User: The target is a DUF3052 domain-containing protein from an unclassified Azospirillum.

Target sequence: MPDTLPETLLLTPGTRARLIGLPKSLAPLFEPLPPGVHLNESGAEPAGWLMLFAKDRPALDAFATVAVSEVAYDGVLWIAHREDHLPADTVRQAMEPFGFDAVAAAPLTEAWMALRFRPKERVAPEI

Starting nanobody, numbered sequentially along the chain: QVQLVESGGGLVQAGGSLRLSCAASGRSFSRFIMGWFRQAPGKEREFVAAISRGGSTTYYADSVKGRFTISRDNAKNTVYLQMNSLKPEDTAVYYCAAILALDLLNLNNVPNAYWGQGTQVTVSS

Modelled complex:
């Protein structure tokens, strides 16, 4: 059986999650949430799962620091991006100063892709 | 379910070109990252190329960069692999894949994908 979207995005039941900049048009992708998932508000305790939605470079530049600070150290960080306005390589380069490497890519819609990032010191070699 | 059928394989001399096609049916083609993999006799299946849902982002194995080009036509539910400057080392069965998520640390690691039956490419010296 192929994974559902939450499974593909590693959004597990019971997770404290954060969505930053969720476009209205994408809201149905996150309804319903998996059982027990709680959406954090700004300034809450670190989220075990976070997705930042960046339609363009200015949006990414404005919110990347917030996303990095609000995701738990061992949490899942996704950056969703509009491929036609914000190429994947640009997102990777923007995250380099934060010490994060892209480790996965997943489609959300025809226009939006998501990249998962982890701190470089936690990017493990093959197990 | 999605069904994938590859075509366009065959015998070609080194330095030549081939274009592989992969026709998809069933579930929406545009839902997937589409990819090409290959398996030579006695070797494990290896990543060749992948393309995002919208077609704007491509990924290539180092061994094929500059020689192979992946593309997709979502209106026709088809993904293509243009293979130029072919070498005997490119001899393999080529498989089309519909991928839900791509592992960027190990492009060969595709735990959740739909696969085609494969098409043989043979490059003679």
């Amino acid at each position: 059986m192929p994974d559902t979207l939450p499974e593909t995005l590693l959004l597990t039941p019971g997770t404290r999650a954060r969505l930053i900049g969720l476009p209205k048009s994408l809201a149905p992708l996150f309804e319903p949430l998996p059982p027990g998932v709680h959406l954090n508000e700004s300034g809450a305790e670190p989220a075990g799962w976070l997705m930042l939605f960046a339609k363009d470079r200015p949006a990414l530049d404005a919110f990347a620091t917030v996303a990095v600070s609000e995701v738990a150290y061992d949490g899942v960080l996704w950056i969703a991006h509009r491929e036609d306005h914000l190429p994947a390589d640009t997102v990777r380069q923007a995250m380099e100063p934060f010490g994060f490497d892209a480790v996965a890519a997943a489609p959300l819609t025809e226009a939006w892709m998501a990249l998962r990032f982890r701190p470089k010191e936690r990017v493990a070699p093959e197990i | 379910q999605v069904q994938l059928v590859e075509s366009g394989g065959g015998l070609v001399q080194a330095g030549g070109s081939l274009r592989l096609s992969c026709a998809a049916s069933g579930r929406s083609f545009s839902r997937f990252i589409m990819g090409w993999f290959r398996q030579a006799p006695g070797k494990e299946r290896e990543f060749v190329a992948a393309i995002s849902r919208g077609g704007s982002t491509t990924y290539y194995a180092d061994s094929v960069k500059g020689r192979f080009t992946i593309s997709r036509d979502n209106a026709k539910n088809t993904v293509y692999l243009q293979m130029n400057s072919l070498k005997p080392e490119d001899t393999a069965v080529y498989y089309c894949a519909a991928i839900l998520a791509l592992d960027l640390l190990n492009l060969n690691n595709v735990p959740n994908a739909y696969w085609g039956q494969g098409t043989q490419v043979t490059v003679s010296s």

All structures and effects on binding discussed here are computed estimates, untested by experiment.

Is L105S, in the binder's CDR3, harmful or helpful?

Reply: Harmful, according to the prediction. Serine replaces a hydrophobic side chain with a small polar one. Neither the starting sequence nor the mutant has a reliable modelled pose, so the loss cannot be traced to a contact.

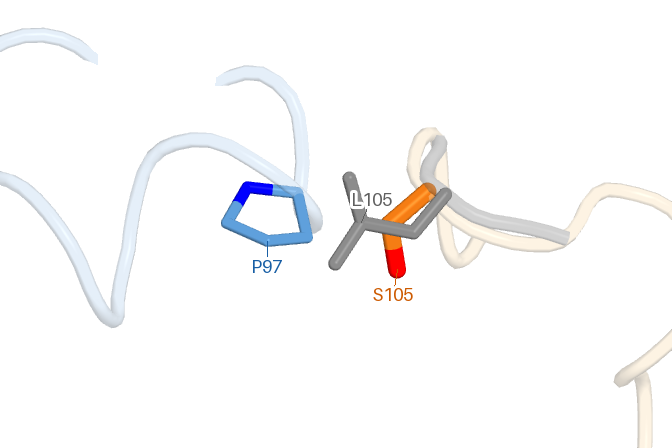
L105S near target Pro97, with the parent laid onto the mutant's pose; in the close-ups, the old side chain is gray, the new one orange and target residues blue. In every panel, a dashed line is a polar contact in that particular model; a bond that most other predictions lack is treated as absent in the text.

User: Does the L105F mutant represent an improvement in binding?

Reply: No, a predicted regression. Phenylalanine keeps the position hydrophobic but is larger and flatter than leucine. The pose stays uncertain, though the result suggests that hydrophobicity alone is not enough here.

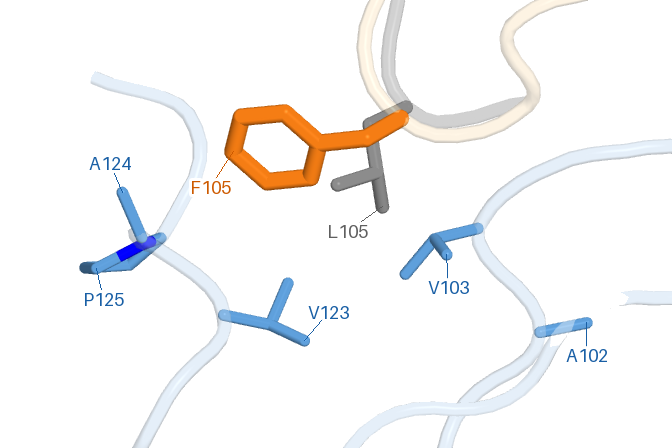
L105F with target Ala102, Val103, Val123, Ala124 and Pro125.

User: Is the interaction likely to be reinforced by N112P, further along CDR3?

Reply: No, it is likely undermined in the model. Proline removes asparagine's hydrogen-bonding amide and restricts the backbone. Either could matter, but no dependable pose is available to tell them apart.

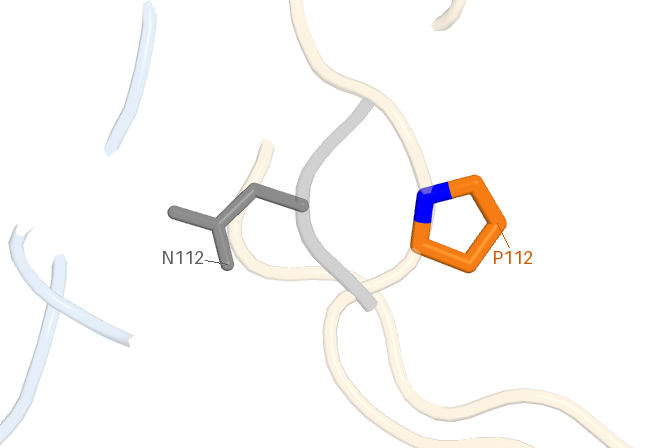
N112P, with the parent laid onto the mutant's pose and no target residue close enough to draw.

User: Classify the L102R mutant as affinity-enhancing, affinity-reducing or neutral.

Reply: Affinity-reducing, as computed. A nonpolar CDR3 residue becomes long and positively charged. The binder's placement remains unresolved, so contacts offer no explanation.

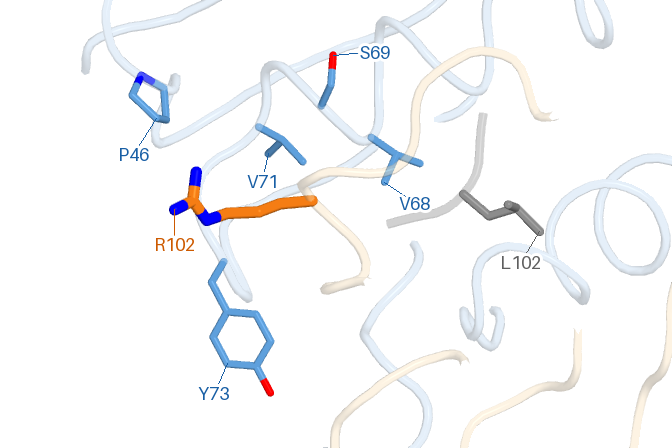
L102R with target Pro46, Val68, Ser69, Val71 and Tyr73, the parent laid onto the mutant's pose.

User: Tell me whether the L102Q mutant gains or loses affinity.

Reply: It is predicted to lose affinity, again without a trustworthy pose. Glutamine is polar but uncharged, so charge alone is unlikely to account for both losses at this position. The loop may prefer a nonpolar residue here.

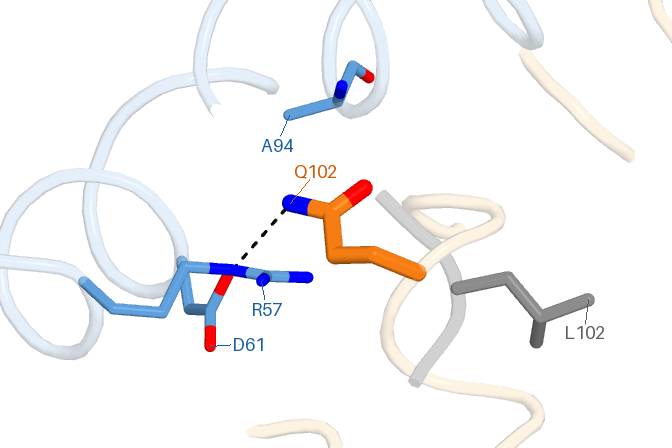
L102Q with target Arg57, Asp61 and Ala94, the parent laid onto the mutant's pose.

User: Is D103W, at the next CDR3 position, harmful or helpful?

Reply: Harmful, the model suggests. Tryptophan trades a small acidic side chain for a bulky aromatic one in a loop already rich in leucine. The extra hydrophobic surface brings no settled binding mode, and the cause of the drop is unclear.

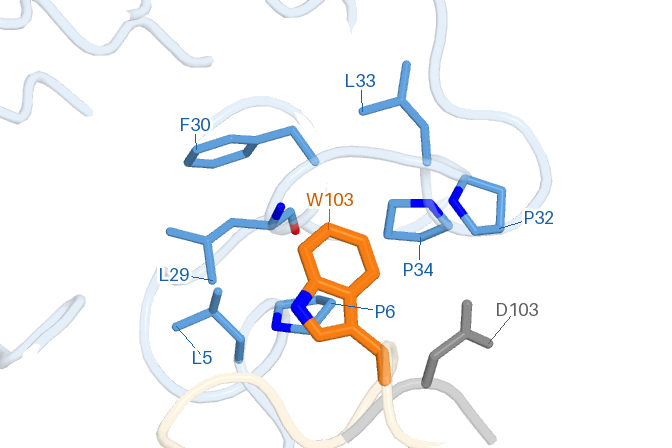
D103W with target Leu5, Pro6, Leu29, Phe30 and Pro32 to Pro34, the parent laid onto the mutant's pose.

User: Does L105T improve binding to the target?

Reply: No, the prediction is a regression, and the pose is still in doubt. With serine, phenylalanine and threonine all behind leucine, position 105 may favor a medium-sized aliphatic side chain. The starting sequence remains the parent sequence.

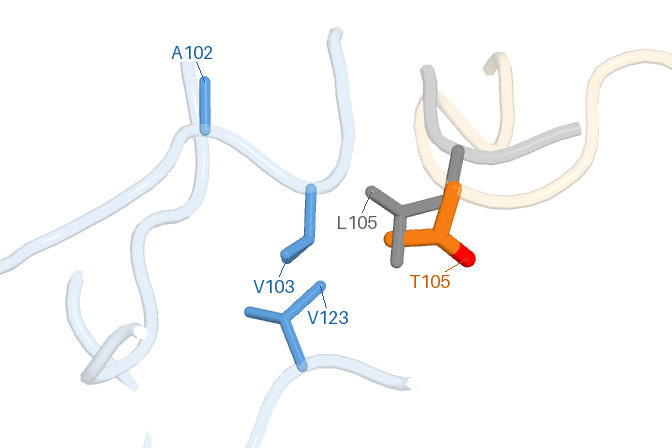
L105T with target Ala102, Val103 and Val123.

User: Is N109R, also in CDR3, likely to reinforce the interaction?

Reply: Yes, it is predicted to be reinforced. The model now settles on a pose, yet binder Arg109 makes no consistent contact with the target. Its positive charge might suit nearby acidic residues, or it might influence the loop's shape, but the contacts do not explain the gain. The N109R mutant becomes the parent sequence.

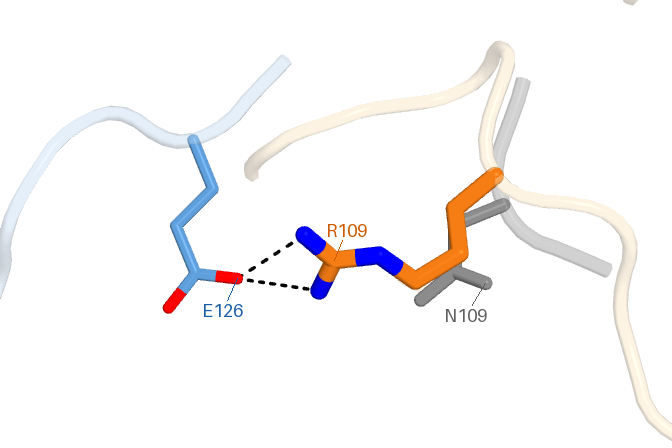
N109R with target Glu126.

User: How would you classify N112R on this parent sequence: affinity-enhancing, affinity-reducing or neutral?

Reply: Affinity-reducing, by the prediction. In the parent sequence, binder Asn112 hydrogen-bonds to target Asp3, near the N-terminus. Arginine might seem a natural partner for aspartate, but the mutant loses its well-defined pose. Since proline also fares worse, the site plausibly depends on asparagine's short reach and hydrogen-bonding geometry.

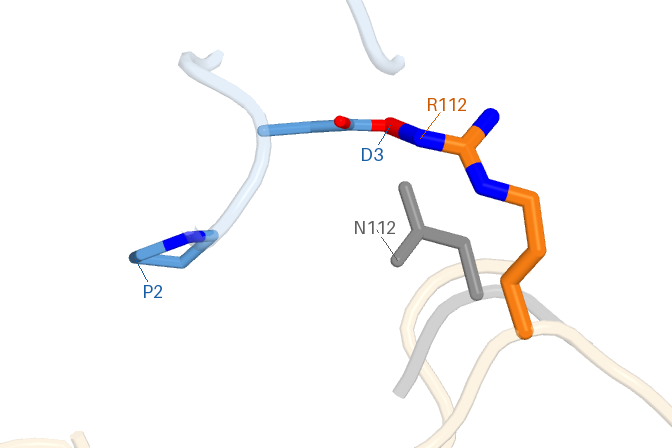
N112R with target Pro2 and Asp3.

User: Does the A101P mutant gain or lose affinity?

Reply: It loses a great deal of predicted affinity. Ala101, in the binder's CDR3, only grazes target Thr8 and the strand residues Ala105 and Ala106. With proline, no convincing pose remains. Such light contacts seem too little to explain the loss, so the likelier cause is that proline, with its rigid ring and no backbone NH, disturbs the loop where it runs beside the strand.

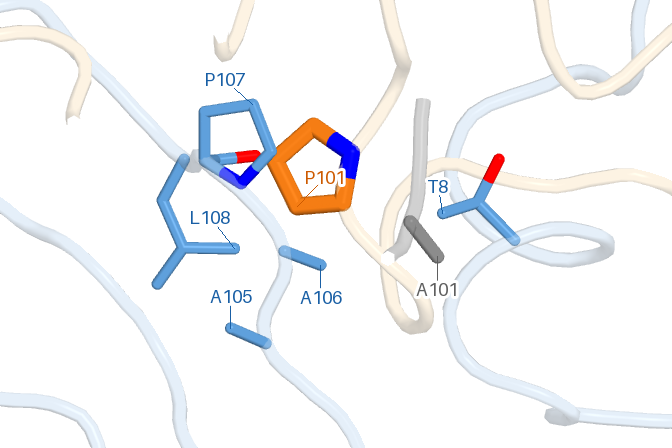
A101P laid onto the parent's pose, with target Thr8, Ala105, Ala106, Pro107 and Leu108.

User: Is A101L harmful or helpful?

Reply: Helpful, going by the model. Where alanine hardly reaches the target, binder Leu101 packs against Thr8, a helix residue. Binder Asn112 also gains packing on target Asp3 and a hydrogen bond to Thr8, while binder Leu104 loses its packing on target Ala105.

Leucine appears to fill spare room without restricting the backbone as proline does, which may seat CDR3 better against the target's N-terminal region. The parent sequence is now N109R/A101L.

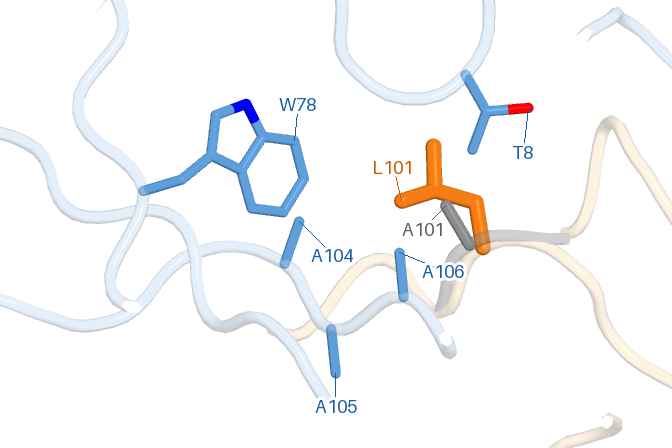
A101L with target Thr8, Trp78, Ala104, Ala105 and Ala106.

User: Does the N106L mutant represent an improvement in binding?

Reply: No, a large predicted regression. Binder Asn106, in CDR3, has no persistent target contact in the parent sequence, yet with leucine the complex has no reliable arrangement. The contacts do not account for this. Asparagine may support the loop's conformation, so a residue that seems idle at the interface is not necessarily free to change.

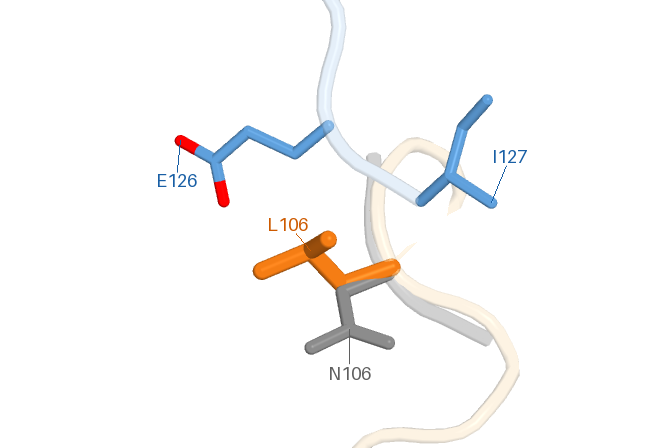
N106L with target Glu126 and Ile127.

User: Is the interaction likely to be reinforced by N112V?

Reply: No, the model expects it to be undermined. Binder Asn112 packs on target Asp3 and hydrogen-bonds to Thr8, whereas valine, whose side chain cannot hydrogen-bond, keeps no stable contact.

The interface also shifts elsewhere. Binder Ser52 gains packing on target Met113, and binder Arg53 packs on Pro107 and hydrogen-bonds to the backbone of Leu108. Meanwhile, binder Ser30 and Arg53 lose hydrogen bonds to target Glu110, and binder Ile33 comes off target Ala105. Together with proline and arginine, this points to a compact polar side chain as the best fit at 112.

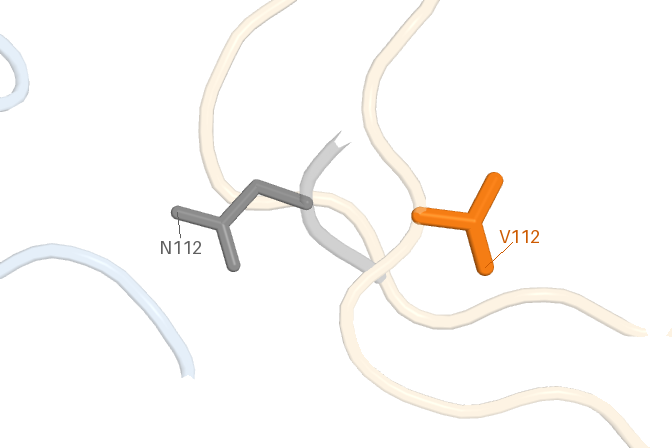
N112V, with the parent laid onto the mutant's pose and no target residue within drawing range.

User: Classify L104G as affinity-enhancing, affinity-reducing or neutral.

Reply: Strongly affinity-reducing, as modelled. Leu104, in the binder's CDR3, packs on the target strand at Ala102, Val103 and Ala104, and forms a backbone-to-backbone hydrogen bond with Val103. The glycine mutant has no dependable pose.

Glycine could in principle keep that bond, but it removes the hydrophobic side chain and loosens the loop. Leucine probably acts as an anchor, covering the strand's small nonpolar residues while holding the backbones together.

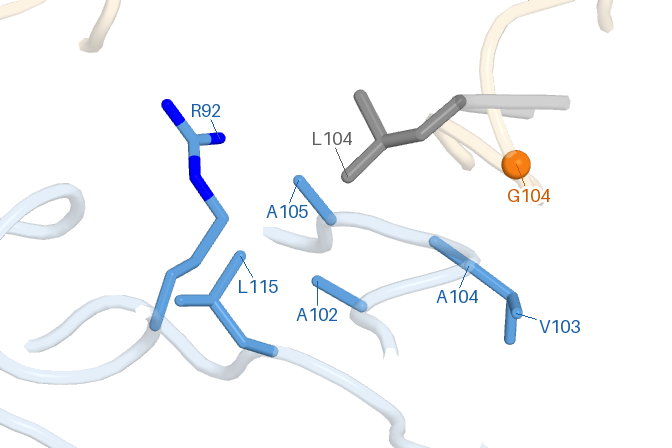
L104G laid onto the parent's pose, with target Arg92, Ala102 to Ala105 and Leu115.

User: Tell me whether R53P, in CDR2, gains or loses affinity.

Reply: It gains a great deal of predicted affinity. Binder Arg53 hydrogen-bonds to the backbone of target loop residues Thr109 and Glu110, and packs on both and on Met113. Pro53 gives up those bonds and packs on Pro107, Glu110 and Met113.

Around it, binder Gly54 forms a backbone-to-backbone hydrogen bond with target Glu110, framework Asn74 hydrogen-bonds to the same residue, and binder Ser56 packs on target Glu83. Lost are the hydrogen bonds from binder Ser30 to Glu110 and from Gly54 to Glu83, along with binder Ile33's packing on target Ala105.

The compact ring probably suits the nonpolar patch at Pro107 and Met113, and may hold CDR2 in a shape that pairs with the target loop. The parent sequence becomes N109R/A101L/R53P.

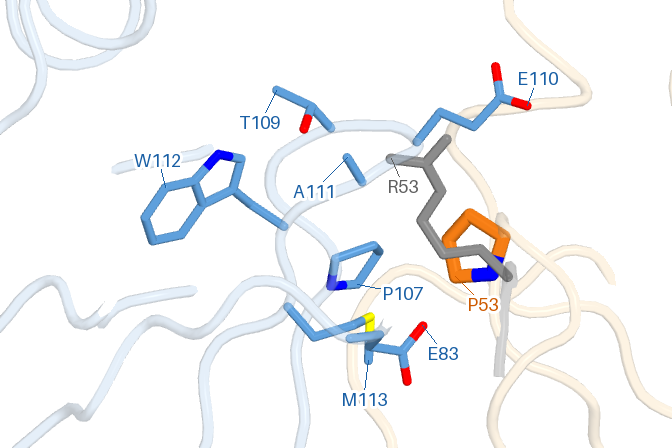
R53P with target Glu83, Pro107, Thr109, Glu110, Ala111, Trp112 and Met113.

User: Is L101Y harmful or helpful?

Reply: Neither, apparently: predicted binding is about the same. Binder Tyr101 keeps leucine's packing on target Thr8, extends it to Trp78 and Ala104, and hydrogen-bonds to Arg116. The site evidently has room for a ring, but the cost of accommodating it and burying its hydroxyl may offset the added contacts. Leu101 stays in the parent sequence.

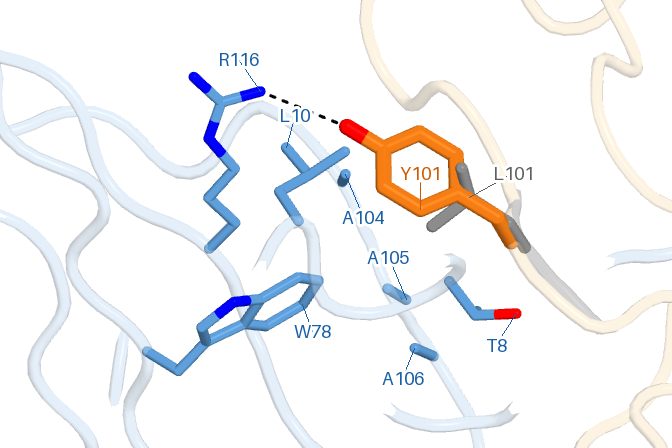
L101Y with target Thr8, Leu10, Trp78, Ala104 to Ala106 and Arg116.

User: Does T57L, in CDR2, represent an improvement in binding?

Reply: No, a regression is predicted. Binder Thr57 hydrogen-bonds to target Glu83, while leucine instead packs on Ala88 in a helix. Binder Ser56 picks up a hydrogen bond to Glu83, but that apparently does not compensate. A small hydroxyl side chain seems to suit this acidic spot better than a hydrophobic one, and Thr57 is kept.

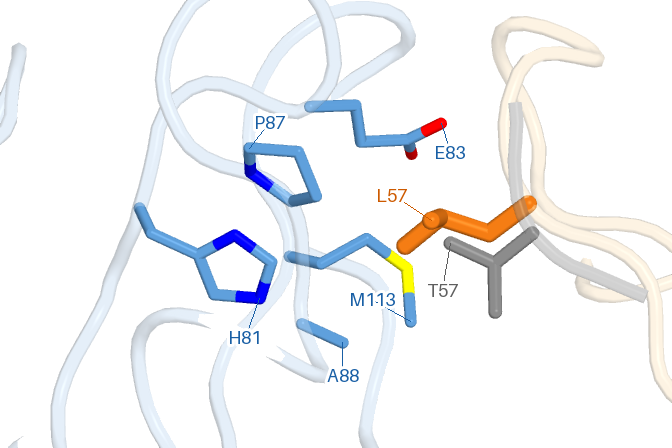
T57L with target His81, Glu83, Pro87, Ala88 and Met113.

User: Which design comes out best overall?

Reply: The R53P/A101L/N109R mutant, which is predicted to bind far better than the starting nanobody and has a confidently modelled interface.

Its sequence is: QVQLVESGGGLVQAGGSLRLSCAASGRSFSRFIMGWFRQAPGKEREFVAAISPGGSTTYYADSVKGRFTISRDNAKNTVYLQMNSLKPEDTAVYYCAAILLLDLLNLNRVPNAYWGQGTQVTVSS

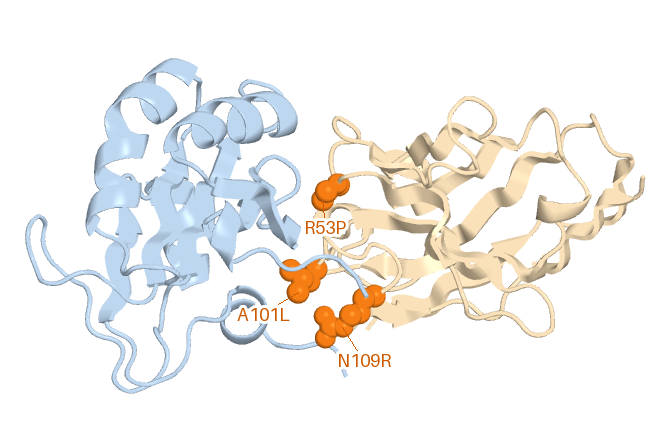
The whole final complex, with the target pale blue, the binder pale orange and side chains that differ from the start as orange spheres.

User: What does this target want from a binder?

Reply: The predictions favor a hydrophobic CDR3 running along the target strand from Ala102 to Ala105. Binder Leu102 and Leu104 hydrogen-bond to it backbone to backbone, Leu104 packs over it, and Leu105 rests on target Val103 and Val123. Leucine beats every replacement tried at these positions.

At the target's N-terminal region, the models favor a sizeable side chain at binder 101 against Thr8, with leucine and tyrosine about equal. Binder 112 is best left as asparagine, which hydrogen-bonds to Thr8 and the backbone of Asp3, while binder Leu100 and Tyr114 pack on target Pro2.

In CDR2, they favor a compact, rigid Pro53 against target Pro107 and Met113, with Gly54 and framework Asn74 bonding to Glu110. Target Glu83 is served by the small hydroxyl side chains of binder Ser52 and Thr57. Binder Arg109, Asp103 and Asn106 are also worth keeping, though their roles are less clear; Asn106 packs on target Glu126 in the final model.

The largest predicted losses come from proline at binder 101, glycine at 104 and leucine at 106. The predictions also argue against polar residues at 102 or 105, aromatic bulk at 103 or 105, and trading the hydrogen-bonding side chains at 57 and 112 for hydrophobic ones.